# Tuning a nanobody against a bacterial four-helix bundle protein

The starting design is a 124-residue nanobody that sits against the helices and loops of a bacterial four-helix bundle protein, mostly through its CDR3 loop. Every structure and binding outcome here is a computer prediction, with nothing measured in the lab.

Target sequence: MDQVPNKKFDLGERTFEFSKRLIKFLKSLSKDPLLQTLILQAIRSGTSVGANYREADGSESKKDFIHKIMVCKKEAKETLYWLGLIQEQVEANNPELGWLIDECKQLVRIFGKISVS

Starting nanobody: QWQLVESGGGLVQAGGSLRLSCTASGRPISKYPMGWYRQTAGNEREWVAYITRDGKTEYADSVKGRFTISRDNAKNTVYLQMNSLKPEDTAVYYCAAGLKYIDDADDLDFVASWGQGTPVTVSS

Structure prediction before any mutation:
Amino acid sequence: MDQVPNKKFDLGERTFEFSKRLIKFLKSLSKDPLLQTLILQAIRSGTSVGANYREADGSESKKDFIHKIMVCKKEAKETLYWLGLIQEQVEANNPELGWLIDECKQLVRIFGKISVS
Amino acid sequence: QWQLVESGGGLVQAGGSLRLSCTASGRPISKYPMGWYRQTAGNEREWVAYITRDGKTEYADSVKGRFTISRDNAKNTVYLQMNSLKPEDTAVYYCAAGLKYIDDADDLDFVASWGQGTPVTVSS
Repeated sequence: MDQVPNKKFDLGERTFEFSKRLIKFLKSLSKDPLLQTLILQAIRSGTSVGANYREADGSESKKDFIHKIMVCKKEAKETLYWLGLIQEQVEANNPELGWLIDECKQLVRIFGKISVS
Repeated sequence: QWQLVESGGGLVQAGGSLRLSCTASGRPISKYPMGWYRQTAGNEREWVAYITRDGKTEYADSVKGRFTISRDNAKNTVYLQMNSLKPEDTAVYYCAAGLKYIDDADDLDFVASWGQGTPVTVSS
């Protein structure tokens, strides 16, 4: 898994991998109650990205598909916000958090591009 | 859950022809645009061709006039006919299913499923 180029995942696998790494990272953080509140928000929105993408596969029209992709974009943007707040609470040099933020930005871009197609 | 399995790769002399096949299982390809990509060592996968659900085709400039993509929905299979092959066409060729309802299947970010790849070597 770690040796796989990022471009060989399909989009479903990519969003699932994002969710797995997000959960693992967030579980490693301190149990400070204020930080835990941000963590719960980030987990909910971040895992919803992939969940909504899977729902798009069941769409009955292009309009319905694009609507569900817009939900994926919304959830990714929200996740990016929570990760930014979490970044202010932890040391800036965490490479896994850096990857998560960058991947989340990429997902926002990808879903944005799909939604205007 | 579906799988795409490519076949038909191999060694061919420059100027020759080769026909690749991609057979899907688990889902009907009729619901998806389908495409072919290729990859050389150390490089990103490169889009080659796609065919929409209603049969419209598009090709990368480097293969226009030489390659033809087609689909046979009854056999759940997509083909890539490669004519006038050049050493530059040497690569591993991947079948891909695009996103349901999205005709643009020329972007690596718009792939719903990948095949395992079939190597093609064009000798000079």

Residues are numbered sequentially along each chain, without an antibody numbering scheme. In CDR3, Y101 lies against target E60, S61, K62 and F65, while L99, I102 and F110 gather around target I114. Binder D107 forms a salt bridge with target K113, and binder D109 with target R14 and R109. From CDR1, R27 pairs with target D57, and framework residues R45 and W114 rest on target K8.

1. Q: What does Y101F/I102V do to the starting design? A: It is predicted to weaken binding. Originally, Y101 covers target E60 to K62 and F65, and I102 touches target F65 and I114. The substitutions remove a hydroxyl from the first and a carbon from the second. The variant has no reliable modelled pose, so its new contacts are unknown, and this design alone cannot separate the two changes. The start remains the incumbent, the best design so far.

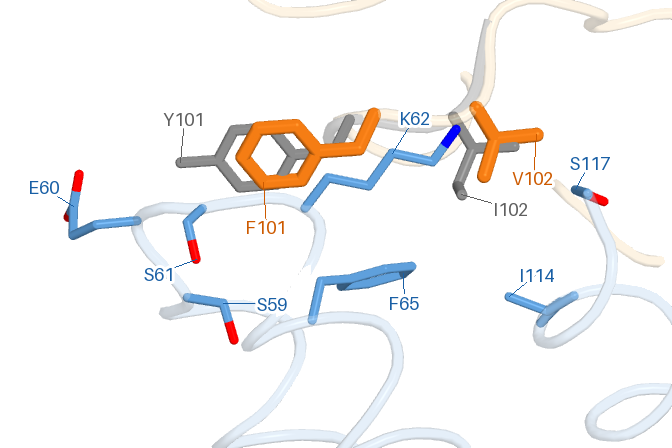
Y101F/I102V beside target S59 to K62, F65, I114 and S117, with old side chains in gray, new ones in orange and target residues in blue. In every panel, a dashed line is a polar contact in that particular model; the text follows the consensus of the predictions, so the two can differ.

2. Q: How does P33A, in CDR1, fare? A: This substitution is predicted to be damaging. P33 has no lasting contact with the target, and the alanine variant cannot be placed with confidence. Replacing proline generally loosens a backbone, but the contacts offer no explanation here.

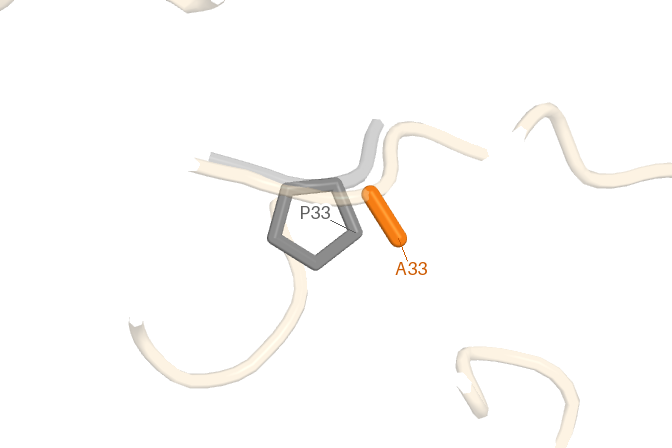
P33A, with no target residue near enough to be drawn.

3. Q: What happens with D104Y/V111T in CDR3? A: Predicted binding weakens. D104 makes no consistent contact, whereas V111 shares a backbone hydrogen bond with target L11. Threonine could in principle keep that bond, but the new pose is too uncertain to tell. The cost might come from added polarity at 111, from trading a charge for a large ring at 104, or from both.

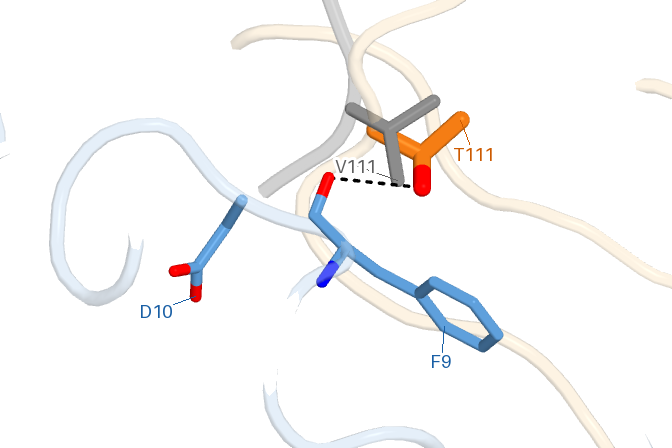
V111T next to target F9 and D10.

4. Q: What is the effect of Y101L on its own? A: It is predicted to be severely damaging. The tyrosine ring lies along target E60, S61, K62 and F65, and with leucine no dependable pose emerges. A reasonable inference is that this patch prefers a flat aromatic face, which a branched aliphatic side chain cannot supply.

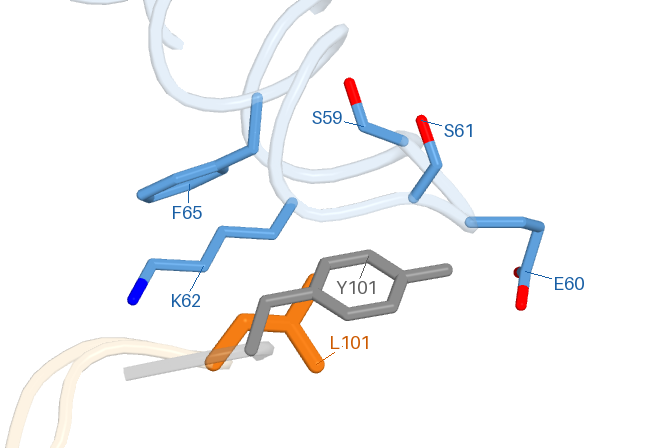
Y101L beside target S59, E60, S61, K62 and F65.

5. Q: How does R27Y/F110V/S113E compare with the incumbent? A: It is predicted to weaken binding greatly. In the incumbent, R27 pairs with target D57, F110 leans on target K113 and I114, and S113 grazes target D10. The variant's placement is unresolved. Tyrosine cannot keep the salt bridge, valine offers less surface, and glutamate could repel target D10, so any of the three may contribute.

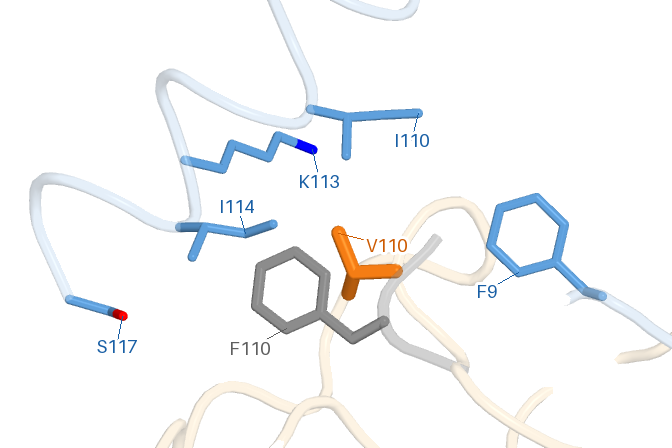
F110V among target F9, I110, K113, I114 and S117.

6. Q: What comes of K100Y/Y101R/L108W? A: Binding is predicted to be much weaker. K100 normally hydrogen bonds to the backbone of target D57, Y101 covers the patch around target F65, and L108 has no stable partner. No trustworthy pose shows what replaces these contacts. Arginine at 101 would put a positive charge near target K62, which may be unfavorable, though the two added rings could also matter.

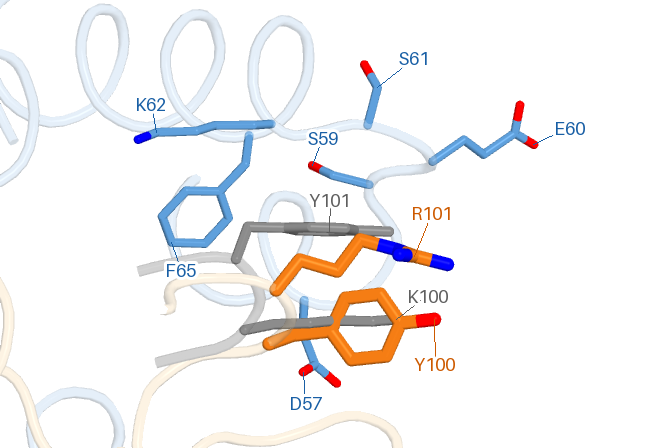
K100Y/Y101R overlaid on the incumbent's pose, near target D57, S59 to K62 and F65.

7. Q: Where does Y101W/I102V/S113D lead? A: The trio is predicted to be highly damaging. It alters both Y101 and I102, which share target F65, and adds an acid where S113 brushes target D10. The new contacts cannot be assigned. Tryptophan might be too bulky for the site, but its effect is mixed with those of the other substitutions.

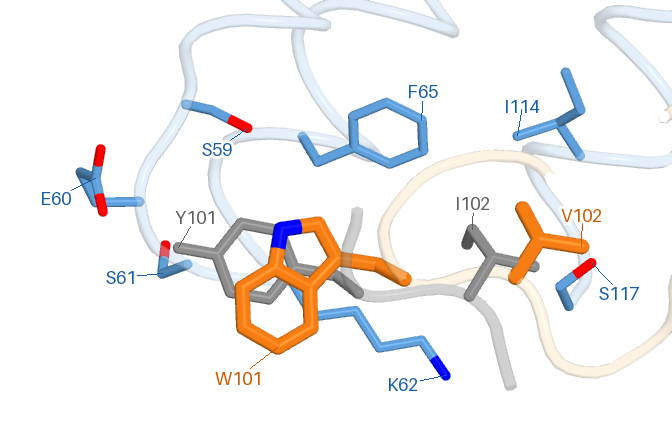
Y101W/I102V near target S59 to K62, F65, I114 and S117.

8. Q: What does S113M do? A: It is predicted to be tolerated, leaving binding about the same. Serine only skims target D10, and methionine does likewise. The longer side chain apparently finds nothing extra to hold at this edge of the interface, and the incumbent stays.

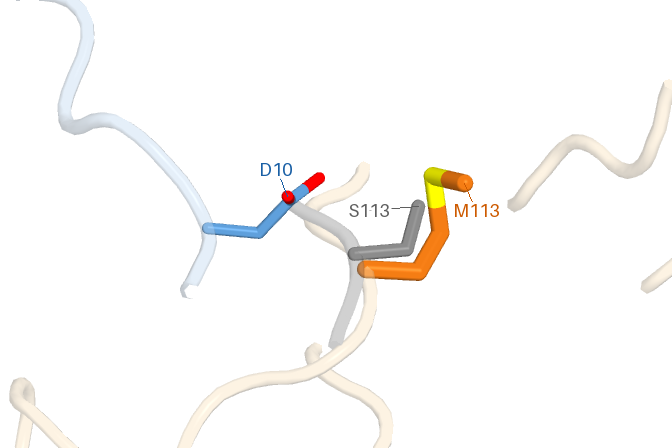
S113M beside target D10.

9. Q: How does Y101N/D107E turn out? A: It is predicted to weaken binding sharply. Asparagine removes the ring that lies on target E60 to K62 and F65, while glutamate lengthens the acid that pairs with target K113. There is no clear pose to show whether that salt bridge survives. Losing the ring is a plausible cause, given Y101L, although D107E may add to the cost.

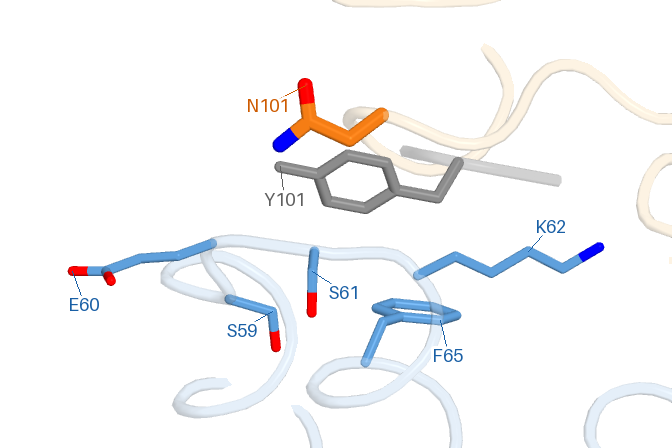
Y101N overlaid on the incumbent's pose, beside target S59 to K62 and F65.

10. Q: What about I102V alone? A: The substitution is predicted to be damaging. Isoleucine touches both target F65 and I114, and the valine variant settles into no convincing pose. Valine may be too short to span the two. This also means that I102V could account for the loss in design 1, leaving the effect of Y101F open.

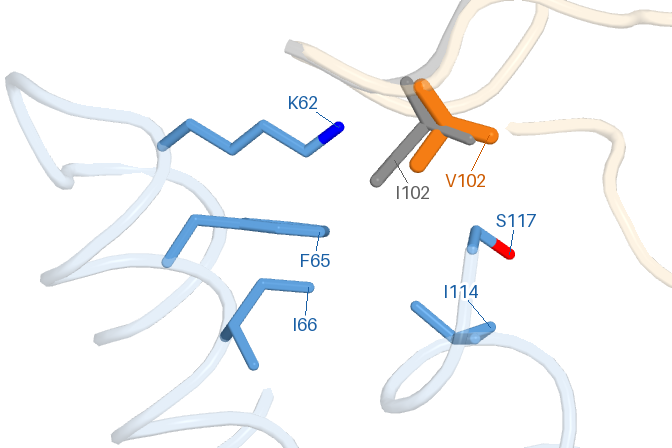
I102V among target K62, F65, I66, I114 and S117.

11. Q: What follows from Y101P/I102L/S113E? A: Predicted binding falls steeply. The substitutions replace the ring at 101 with a backbone-constraining proline, move the branch point of the side chain between target F65 and I114, and put an acid near target D10. Each is a possible liability, and the modelled complex is too uncertain to distinguish them.

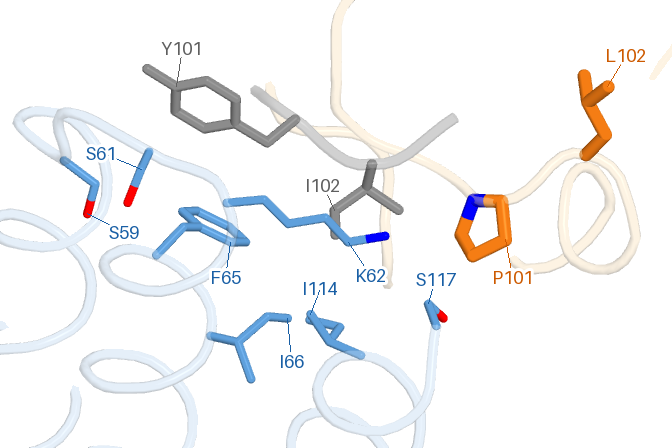
Y101P/I102L overlaid on the incumbent's pose, near target S59, S61, K62, F65, I66, I114 and S117.

12. Q: How does Y101F/F110A fare? A: It is predicted to strengthen binding, and it becomes the incumbent. F101 keeps the contacts with target E60, S61 and K62, and touches target S59 in place of F65. A110 gives up the packing on target K113 and I114. Binder R45 also loses target K8, and binder D109 loses its salt bridge to target R109. With so many losses, the contacts do not readily explain the gain, and neither substitution can take sole credit.

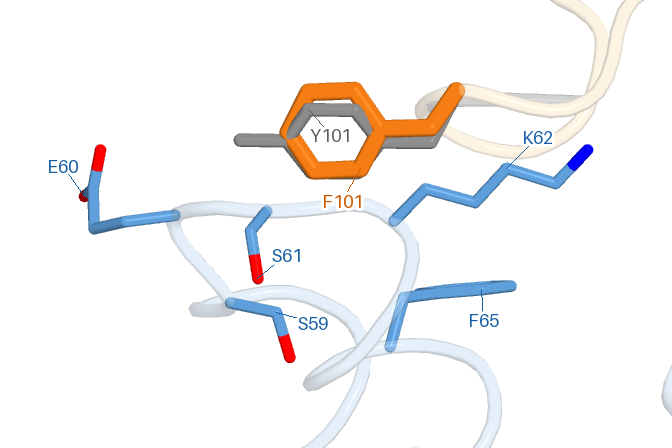
Y101F beside target S59, E60, S61, K62 and F65.

13. Q: What does P33A do on top of Y101F/F110A? A: Here it is predicted to be advantageous, and it is carried forward. Neither proline nor alanine makes a persistent contact with the target, so the effect is presumably indirect, perhaps through loop shape. The same substitution weakens predicted binding in design 2, so its value depends on the surrounding sequence.

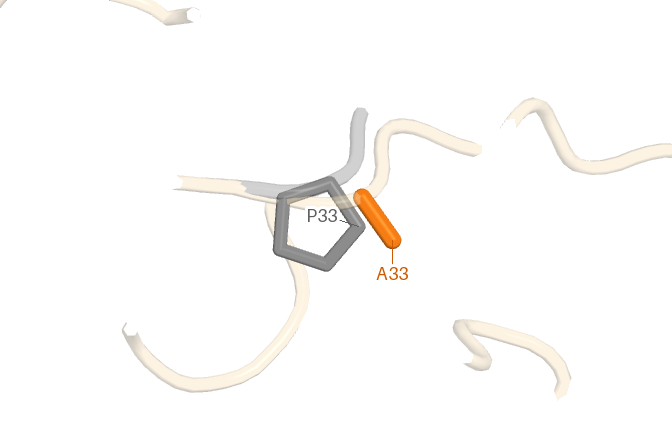
P33A, with no target residue close enough to appear.

14. Q: What is the effect of I102V on this incumbent? A: It is predicted to be severely damaging and is not kept. I102 now nestles against target F65 and S117, both of which valine hardly reaches. Binder F101 picks up a contact with target F65, without making up the loss. Together with design 10, this suggests that isoleucine's extra carbon provides useful reach.

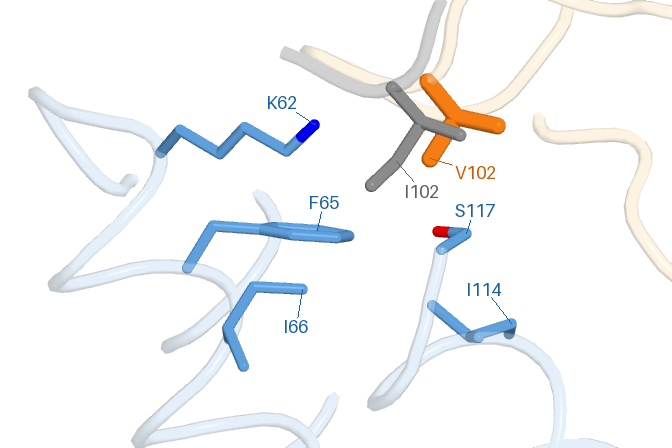
I102V near target K62, F65, I66, I114 and S117.

15. Q: What happens with L99A/D106S/A110L? A: The combination is predicted to strengthen binding and takes over as the incumbent. L99 touches target L11, Y53, F65 and I114, of which A99 keeps only I114. A110, which by now touches target I114, becomes a leucine that also reaches target K113. Position 106 has no regular partner before or after. Meanwhile, target F65 gains a contact with binder F101 and loses one with binder I102. Moving bulk from 99 to 110 may seat the loop better, but none of the three substitutions is tested alone.

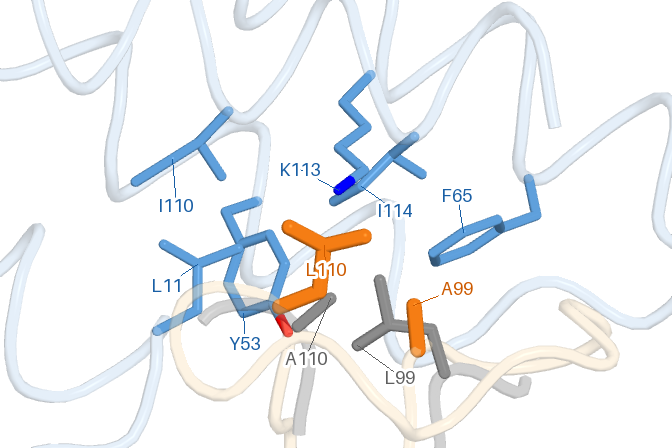
L99A/A110L among target L11, Y53, F65, I110, K113 and I114.

Design 15 is the best overall. It carries P33A/L99A/Y101F/D106S/F110L relative to the start, and its predicted binding is far stronger.

Final nanobody: QWQLVESGGGLVQAGGSLRLSCTASGRPISKYAMGWYRQTAGNEREWVAYITRDGKTEYADSVKGRFTISRDNAKNTVYLQMNSLKPEDTAVYYCAAGAKFIDDASDLDLVASWGQGTPVTVSS

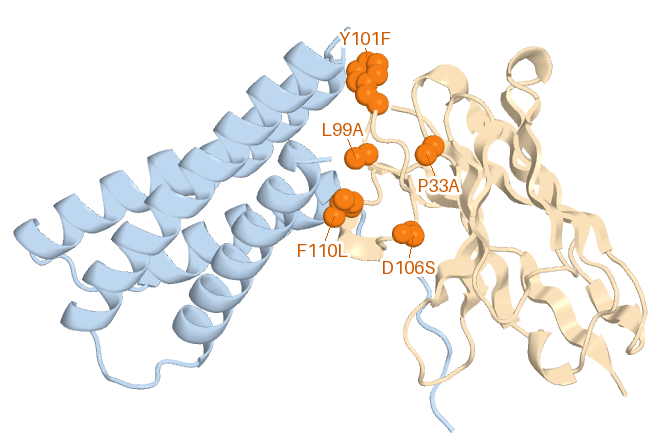
The whole final complex, with the target in pale blue, the binder in pale orange and side chains that differ from the start as orange spheres.

For this target, the predictions favor a CDR3 that lays a six-membered aromatic ring at 101 across target S59 to K62 and F65. Phenylalanine fills that role in the best design. They also favor isoleucine at 102, near target F65 and S117. Around target K113 and I114, the preferred combination is a small alanine at binder 99 with leucine at binder 110, where an aromatic ring is dispensable. Alanine at binder 33 is favored with Y101F/F110A in place, but disfavored in the starting design.

Polar contacts surround this core in the final model. Binder R27 and K31 meet target D57 and E60, while binder D107 pairs with target K113 and binder D109 with target R14 and R109. Binder K100 and V111 hydrogen bond to the target backbone, and framework Q39, R45 and W114 rest on the target's N-terminal loop. None of these is varied alone, so the case for keeping them rests mainly on the modelled structure.

The clearest things to avoid are leucine at binder 101 and valine at 102. Arginine, asparagine, proline or tryptophan at 101, and acids at binder 113 near target D10, also deserve caution: they appear only in designs predicted to bind far more weakly, though always alongside other substitutions.